# Redesigning a minibinder for the endoribonuclease YbeY, one step at a time

The target is the bacterial endoribonuclease YbeY.

Target sequence: MDIQINYDYRKEDLEKLPLHELTQFVLAREDKPFNTEVSISFVTDEAIAELNERYRHKEGPTDVLSFECDGVDDDLSAMTLAEDPVYELGDVVIAPDVASRQTREFGTTFEEEISLLLVHGLLHLCGYDHIEDDEAEVMEKREAEILEAWSKR

Starting binder, the first template: QEAAGSLLFIIVYRRLMRRFERRMERRGGEVSDEQLRKIQQLAFELAQRLLSKIRFKADDSFFRRRRRRRRRR

This is the structural model for those sequences.
């Protein structure tokens, strides 16, 4: 698996967390193939707010956004040397300052909040959704299952 | 100020650069300046094309639902 973590903001707080290992754990449990590619980026509130406004049309920051490619471009695949095909999962963008504020709201630790947001963002890329209430319950149950299993590893 | 588009472009570009750099490492050769420029140009072109195809996943209710459920129903 090719997991790229971009610590563009708060690197010292985040790099000590086992985020690469957690990401591998989630992708394995969701049966993603070995050639899966994903990126995770930790950015400022301002940076994620611009994405939130552009793509969700909501003012202000949010905690996590996930971005997937809609469709495969076969012409681009030919340009990239198709000898090594890649399963493009997508890109997750997380605002660690939102997570820090959530710790105070929910009585959790920073690691717990970042872990939840990372799992949540990855599950979106794995095809889970929470637009409908029943979808949200399925996704939230899966998040809890993964985090519980992660805690017992 | 096109930061939202620029941020996603940079994220995708770095992912593609990482992909191509890993392919070069697996081949075991040194990467010349010319090879690096070719990889950079390819990653740039692919990022531009992929950006038009990227869609976000909706997340309107995550924060709201968690607040309603933190005390257990």
């Amino acid at each position: 698996m090719d997991i790229q973590i971009n610590y563009d903001y708060r690197k010292e707080d985040l790099e000590k967390l086992p985020l690469h290992e957690l990401t591998q754990f989630v992708l394995a449990r969701e049966d993603k193939p070995f050639n899966t590619e994903v990126s995770i980026s930790f950015v400022t509130d301002e940076a994620i707010a611009e994405l939130n406004e552009r793509y969700r049309h909501k003012e202000g920051p949010t905690d996590v956004l996930s971005f997937e490619c809609d469709g495969v471009d076969d012409d681009l695949s030919a340009m990239t040397l198709a000898e090594d095909p890649v399963y493009e999962l997508g890109d997750v963008v997380i605002a660690p300052d939102v997570a820090s504020r959530q710790t105070r709201e929910f009585g959790t630790t920073f690691e717990e909040e970042i872990s939840l947001l990372l799992v949540h963002g990855l599950l979106h890329l794995c095809g889970y959704d929470h637009i409908e209430d029943d979808e949200a319950e399925v996704m939230e149950k899966r998040e809890a299952e993964i985090l519980e299993a992660w805690s017992k590893r | 100020q096109e930061a939202a588009g620029s941020l996603l472009f940079i994220i995708v570009y770095r992912r593609l650069m990482r992909r191509f750099e890993r392919r070069m490492e697996r081949r075991g050769g040194e990467v010349s300046d010319e090879q690096l420029r070719k990889i950079q140009q390819l990653a740039f072109e692919l990022a531009q094309r992929l950006l038009s195809k990227i869609r976000f996943k909706a997340d309107d209710s995550f924060f709201r639902r968690r607040r309603r459920r933190r005390r257990r129903r």

Every structure here is a computed model, and whether a substitution strengthens, weakens or preserves binding is likewise a computed judgement, not a measurement.

## Step 1: L8D, R15Q, R27I, A58E

This step makes four substitutions: L8D, R15Q and R27I in the binder's helix 1, and A58E in its strand. Scored against the target, the variant shows a large predicted loss in affinity, so the template stays as it was.

In the template, L8 nestles against the target's L51, Y55 and F67. R15 forms salt bridges with target E37, E88 and D91, R27 forms one with E83, and A58 only grazes H124. The variant's model gives no reliable placement, so its new contacts cannot be read. One plausible contributor is L8D, which sets a charge where the target offers mostly nonpolar surface, but the four effects cannot be separated.

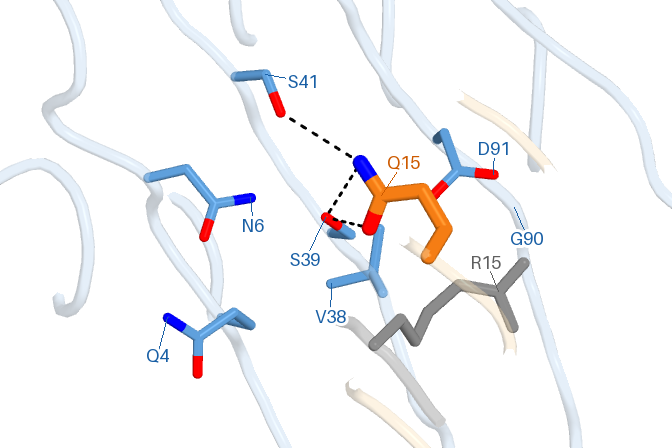
Close-up of R15Q, with the old side chain in gray, the new one in orange and target residues including S39, S41 and D91 in blue. Throughout, dashed lines are the polar contacts of just the one model drawn; the text counts only contacts that most of the models share.

## Step 2: R15Y, R70Y

Two arginines become tyrosines: R15Y in helix 1 and R70Y in helix 3. As a result, predicted affinity decreases sharply, and the template is kept.

Y15 still hydrogen-bonds to target E37 and E88, but the salt bridges R15 made with E37, E88 and D91 are gone. The binder also shifts, and its R19 loses a salt bridge with E88, while R22 gains one with E37. At the other site, the R70 side chain hydrogen-bonds to the backbone of target E105 and rests on F106; Y70 keeps only F106. The likely lesson is that a neutral tyrosine does not replace a positive charge facing acidic residues.

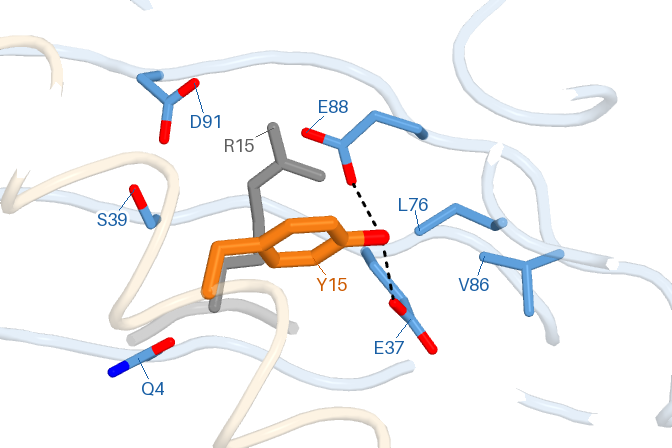
Close-up of R15Y beside target residues including E37, E88 and D91.

## Step 3: F56D, F62Y

The substitutions are F56D in the binder's strand and F62Y at the start of helix 3. The binder bearing them is predicted to stick to the target as well as the template does, and the template is not replaced.

F56 lies against target Y55, R56 and F67, and F62 against D63, L116, L117 and H120. After the change, D56 has no lasting contact and Y62 only skims V64. The binder shifts, and K53, R55 and K57 lose their backbone hydrogen bonds to target D70, E68 and S66. Losses like these would lead one to expect a drop in predicted affinity, so the contacts do not explain the level result.

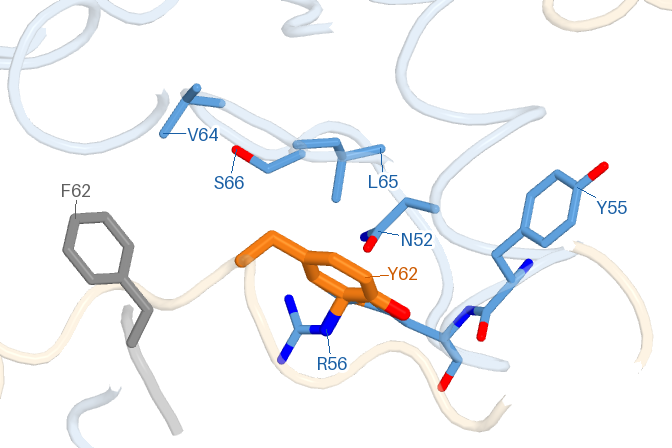
Close-up of F62Y, the old binder laid onto the new pose, near target residues including Y55, V64 and L65.

## Step 4: A3G, R19K

Both substitutions, A3G and R19K, fall in helix 1. In this variant, the binder's predicted hold on the target is much weaker, and the template stays.

R19 forms salt bridges with target E37 and E88 and leans on E37 and V86. K19 keeps both salt bridges and finds L76. G3 loses the slight touch A3 had with E50. Other changes show up elsewhere: the binder's R15 loses its salt bridge with E37, and the R23 side chain loses its hydrogen bond to the backbone of D84. Since position 19 keeps its charge, the drop may owe more to R15's lost contact with E37, though A3G could also contribute.

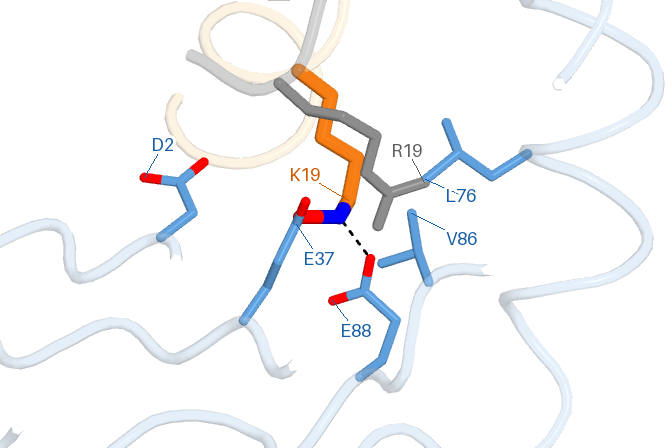
Close-up of R19K beside target residues including E37, L76 and E88.

## Step 5: R23K, L42P

This step pairs R23K in helix 1 with L42P in helix 2. Scored against the target, the variant shows no predicted change in affinity, and the template carries on unaltered.

The R23 side chain hydrogen-bonds to the backbone of target D84; K23 merely brushes that residue. L42 touches target M79 and T80 lightly, and P42 touches nothing steadily. Little contact existed at either position, which may be why losing it costs nothing in the prediction.

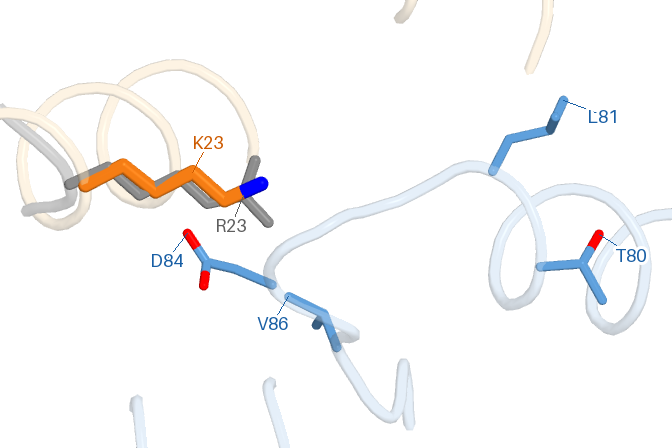
Close-up of R23K near target residues L81, D84 and V86.

## Step 6: A4M, I11S

Two more helix 1 positions change: A4M and I11S. As a result, predicted affinity decreases by a large margin, and the template is retained.

I11 lies against target S41 and D91. S11 instead hydrogen-bonds to S39 and D91. M4 keeps A4's contacts with target E50 and R54 but gives up L51. Around them, the binder's L7 trades A47 for V43 and V93, and R15 loses its salt bridge with E37. Serine is smaller and more polar than isoleucine, so the new hydrogen bonds may not repay the lost nonpolar bulk. A4M, made at the same time, may share the blame.

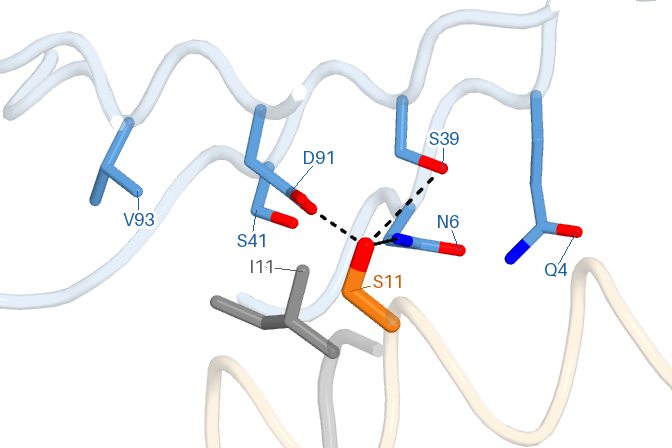
Close-up of I11S beside target residues including S39, S41 and D91.

## Step 7: K53R, D60S

The substitutions are K53R in helix 2 and D60S in the loop before helix 3. The binder bearing them is predicted to hold the target as well as the template does, so neither is carried forward.

K53 pairs with target D70 backbone to backbone, a bond that survives the change, and R53 also reaches D73. At position 60, the aspartate's salt bridge with target R56 gives way to light touches on R56, T62 and D63. The binder's R26 also loses a salt bridge with D84. The arginine's gain may offset these losses, but the pair cannot be split.

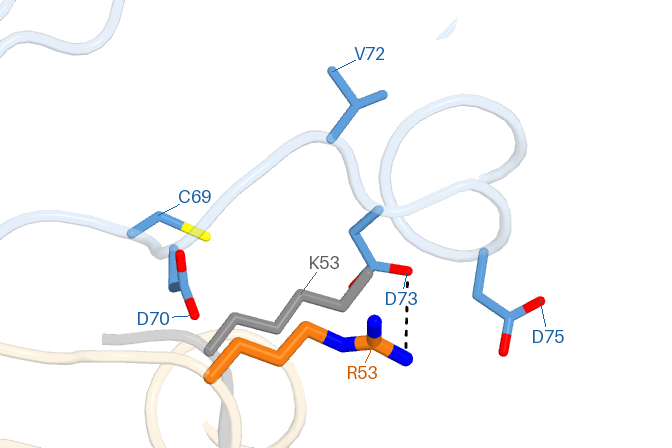
Close-up of K53R near target residues including C69, D70 and D73.

## Step 8: R15L, R18K

Helix 1 takes both substitutions, R15L and R18K. In this variant, the binder's predicted hold on the target is far weaker, and the template stays.

R15 has its salt bridges with target E37, E88 and D91 to lose, whereas R18 simply rests on Q4. The model does not place the variant reliably, so no new contacts can be described. Leucine cannot carry the charge that answers those three acids, which probably matters more than R18K, where the charge is kept.

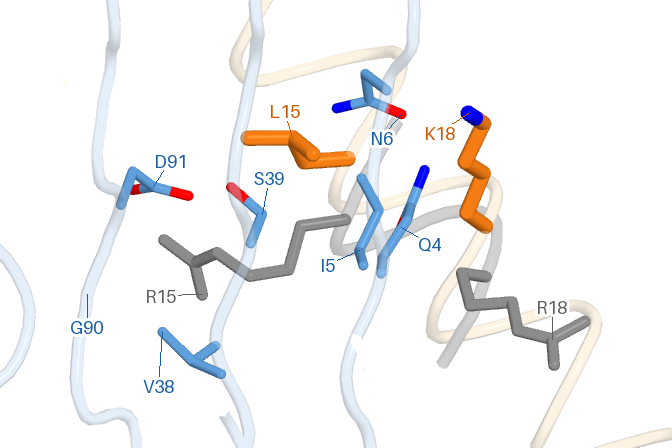
Close-up of R15L and R18K, the variant laid onto the earlier design's pose, near target residues including Q4, S39 and D91.

## Step 9: D59E, D60R

Neighboring loop residues change together: D59E and D60R. Scored against the target, the variant shows no predicted change in affinity, and the template is unchanged.

D59 hydrogen-bonds to target H130 and, through its own backbone, to R56. E59 keeps only the backbone bond. D60's salt bridge with R56 disappears, and R60 just skims R56 and H130. Meanwhile the binder's R18 gains a salt bridge with target D2. That new charge pair may compensate for what the loop gives up.

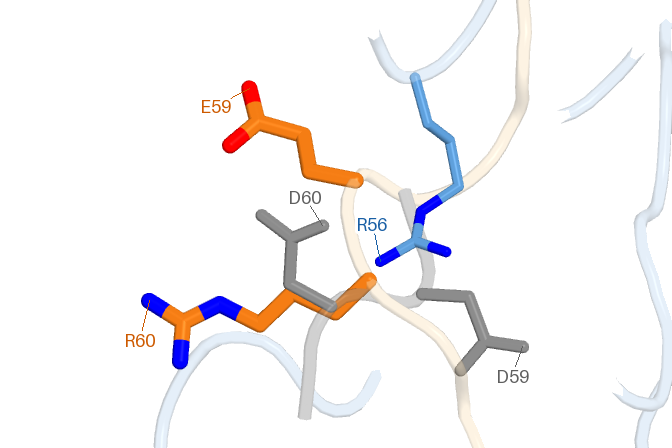
Close-up of D59E and D60R, the old binder laid onto the new pose, beside target R56.

## Step 10: R22Q, R66K

This step joins R22Q in helix 1 with R66K in helix 3. As a result, predicted affinity holds, and the template remains in place.

R22 forms a salt bridge with target D2; the neutral Q22 only brushes it. R66 leans on target F106 and L116 and forms a salt bridge with E113, while K66 retains just a faint touch on F106. Nearby, the binder's R18 picks up a salt bridge with D2. One arginine may therefore cover for the other at this acid.

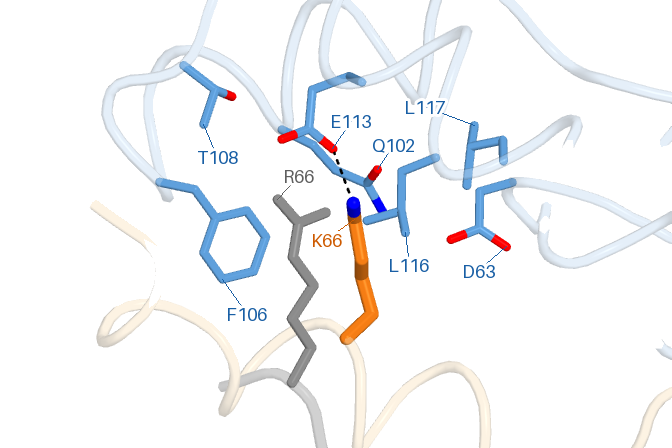
Close-up of R66K near target residues including F106, E113 and L116.

## Step 11: R23Q, K53R

The substitutions are R23Q in helix 1 and K53R in helix 2. The binder bearing them is predicted to stick to the target better than the template, so both are carried forward in a new template.

Q23 loses the side-chain hydrogen bond to the backbone of D84 and lightly touches target L81, D84 and V86. R53 keeps the backbone pairing with D70, adds a side-chain hydrogen bond to D70's backbone, and rests against C69. The binder's R15 also settles against E88. Arginine's added hydrogen bond is a reasonable candidate for the gain, but K53R beside D60S was only level, so the credit remains shared.

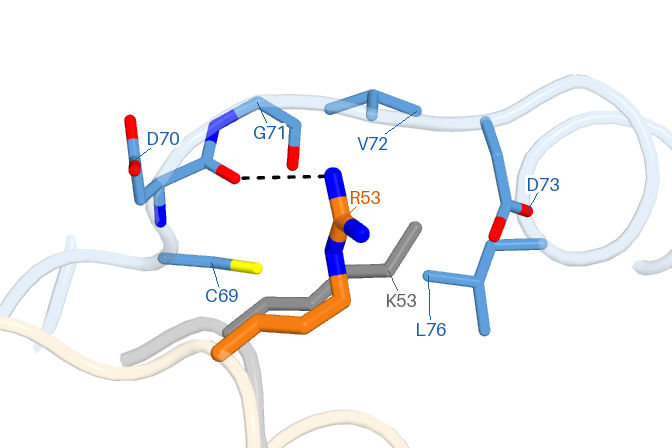
Close-up of K53R beside target residues including C69, D70 and D73.

## Step 12: R15I, F56M, R66Y, R70Y

Four positions change: R15I in helix 1, F56M in the strand, and R66Y and R70Y in helix 3. In this variant, the binder's predicted hold on the target is much weaker, and the template from step 11 stays.

The substitutions put at risk R15's salt bridges with target E37, E88 and D91, F56's contacts with Y55, R56 and F67, R66's salt bridge with E113, and R70's hydrogen bond to the backbone of E105. The new model gives no dependable placement. Removing three positive charges from a binder facing many acidic residues is a likely cause, although no single substitution can be blamed.

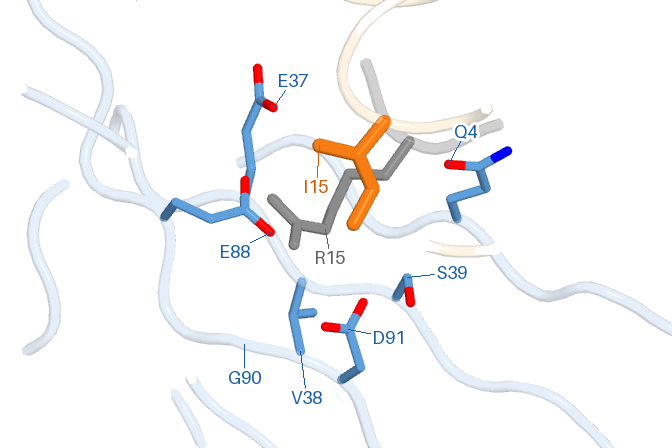
Close-up of R15I near target residues including E37, E88 and D91.

## Step 13: G29E, L50Q, F56V, D59E

This step combines G29E in the loop after helix 1, L50Q in helix 2, F56V in the strand and D59E in the next loop. Scored against the target, the variant shows a predicted gain in affinity, and all four substitutions enter the template.

Position 29 has no steady contact before or after. Q50 stays against target C69 and adds a hydrogen bond to E88. V56 keeps F56's contacts with Y55, R56 and F67. E59 keeps its hold on H130 and gains a backbone hydrogen bond to R56. In exchange, the binder's F62 loses L116 and H120. Glutamine can hydrogen-bond to an acid where leucine cannot, which may help, but the gain belongs to the group.

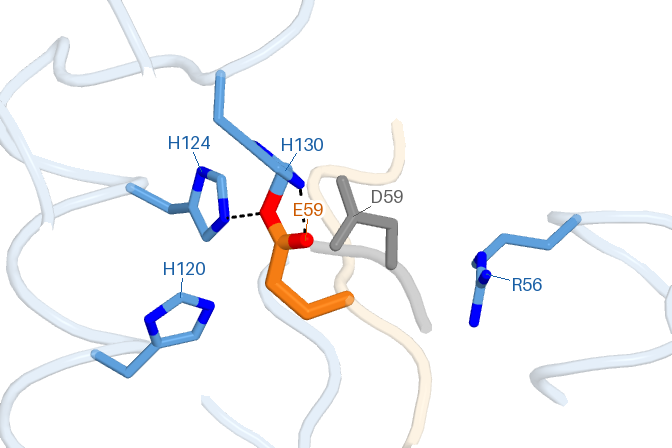
Close-up of D59E near target residues R56, H120, H124 and H130.

## Step 14: D60T, F62A

The substitutions are D60T in the loop and F62A at the start of helix 3. As a result, predicted affinity increases, and both join the template.

D60 only grazes target R56 and T62 by now, while T60 rests against H130. F62 has no steady contact left, and A62 makes none either. Around them, the binder's A58 gains a backbone hydrogen bond to H130, F63 reaches A136, and K57 exchanges E68 for D129. Trimming a large aromatic side chain that touches nothing probably costs little, though which substitution brings the gain is unresolved.

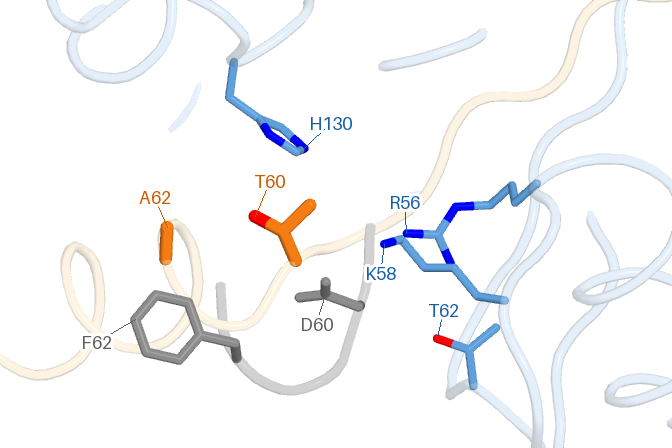
Close-up of D60T and F62A near target residues R56, T62 and H130.

## Step 15: F9G, S61V

This step pairs F9G in helix 1 with S61V at the start of helix 3. The binder bearing them is predicted to stick to the target worse than the template, which is kept.

Position 9 has no steady contact in either version. V61, where S61 had none, now meets target D63, L116, L117 and H120 and forms a backbone hydrogen bond to D63. Yet the binder's R18 loses its salt bridge with D2, and A58 leaves R56. The local gains do not explain the drop; glycine makes helices more flexible, so F9G may contribute.

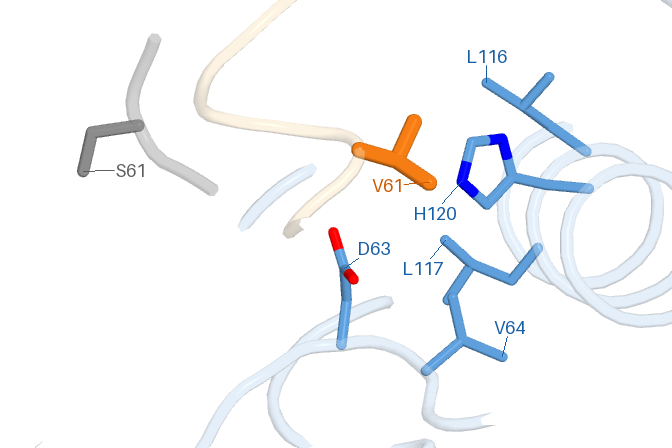
Close-up of S61V, the old binder laid onto the new pose, near target residues including D63, L116 and H120.

## Step 16: A58P, S61V

S61V returns, now beside A58P in the strand. In this variant, the binder's predicted hold on the target is weaker, and the template stays.

A58 uses its backbone to hydrogen-bond to target H124 and H130, and it rests on R56. P58 keeps only the backbone bond to H124, while lying against both histidines. V61 this time reaches just D63. Proline's backbone has less capacity for hydrogen bonding, which fits the lost bond. S61V is common to this loss and the previous one, but neither step tests it alone.

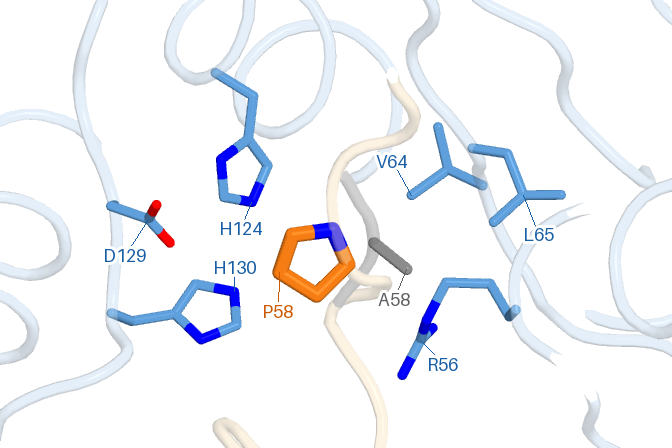
Close-up of A58P beside target residues including R56, H124 and H130.

## Step 17: V12T, R14F, R55V, F63I

Four substitutions come together: V12T and R14F in helix 1, R55V in the strand and F63I in helix 3. Scored against the target, the variant shows a large predicted loss in affinity, and the template is unchanged.

T12 grazes target D91 much as V12 does. F14 gives up R14's salt bridge with D8. V55 keeps the backbone pairing with E68 but loses the salt bridges with E68 and D70. F63 lies against H120, H130, A136, M139 and E140, and I63 holds none of them steadily. Losing two positive charges that face acids is a likely part of the cost, with the loss of F63's contacts another candidate.

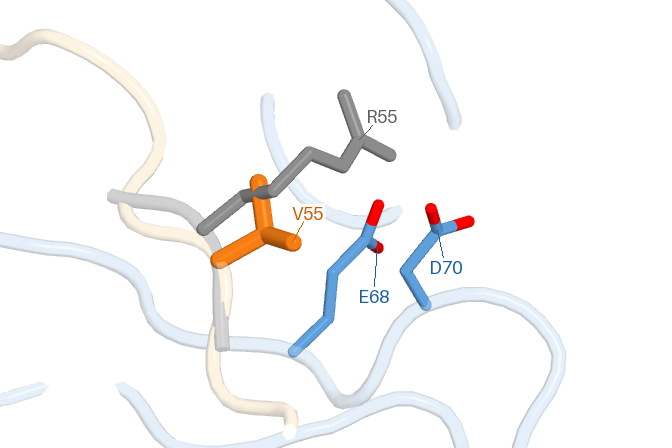
Close-up of R55V beside target residues E68 and D70.

## Step 18: A4S, Q23R, I54P, F63M

The substitutions are A4S and Q23R in helix 1, I54P in the strand and F63M in helix 3. As a result, predicted affinity decreases, and the template is retained.

Position 4 makes no steady contact either way. R23 regains the side-chain hydrogen bond to the backbone of target D84. P54 keeps Y55 but loses F67 and E68, and M63 only skims H130. The binder's Q50 also loses its hydrogen bond to E88. Neither methionine here nor isoleucine before it reproduces the contacts of F63's aromatic ring, a plausible share of both losses.

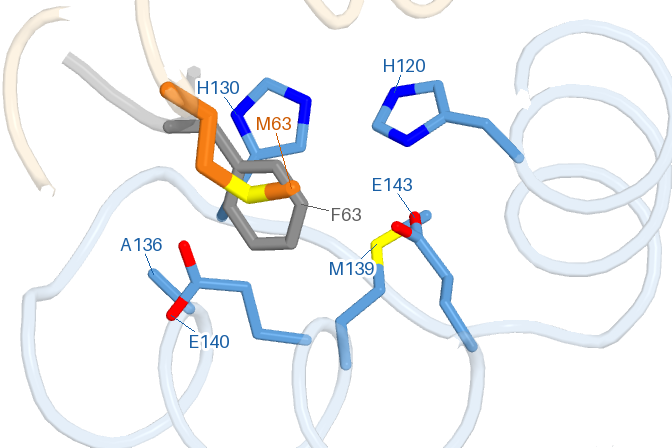
Close-up of F63M near target residues including H120, H130 and M139.

## The final design

The best design overall is the variant from step 14, predicted to bind far better than the starting binder. It carries R23Q, K53R, G29E, L50Q, F56V, D59E, D60T and F62A.

Final binder sequence: QEAAGSLLFIIVYRRLMRRFERQMERRGEEVSDEQLRKIQQLAFELAQRQLSRIRVKAETSAFRRRRRRRRRR

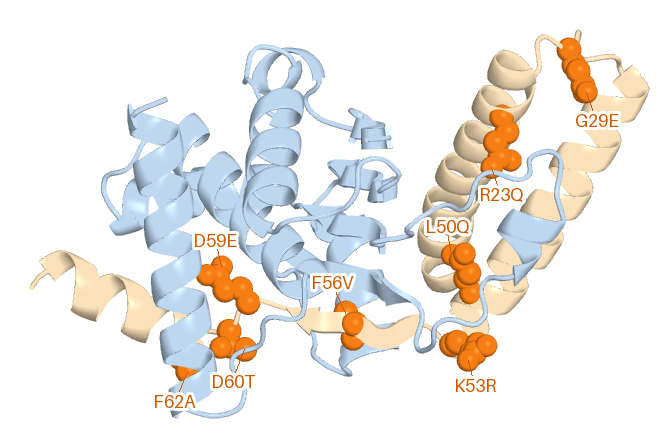
The whole final complex, with the target in pale blue, the binder in pale orange and the side chains that differ from the start as orange spheres.

## What this target wants from a binder

The predictions favor positive charge on helix 1, facing the target's acids. Arginine at position 15, opposite E37, E88 and D91, is the clearest case: glutamine, tyrosine, leucine and isoleucine all accompany large predicted losses, though never alone. R19 meets E37 and E88, and even lysine there, paired with A3G, comes with a large predicted loss. R14 facing D8 and R55 facing E68 and D70 also look worth keeping.

Between the charges, the predictions favor nonpolar side chains at L8, against Y55 and F67, and at I11, against S41 and D91. An acid at 8 or a serine at 11 is best avoided. On helix 3, position 63 seems to want an aromatic ring among H120, H130, A136 and M139.

Arginine at 53 and glutamine at 50 appear in the designs predicted to improve and add polar contacts with D70 and E88, but neither is tested alone. Valine at 56 keeps the contacts phenylalanine made.

Other places are more forgiving. Positions 23, 59, 60 and 62 each accept more than one side chain without a predicted loss in at least some combinations, and R22 and R66 tolerate glutamine and lysine when changed together. Valine at 61 and proline at 54 or 58 appear only in variants with predicted losses, so the predictions favor avoiding them, with the caution that their partners may share the blame.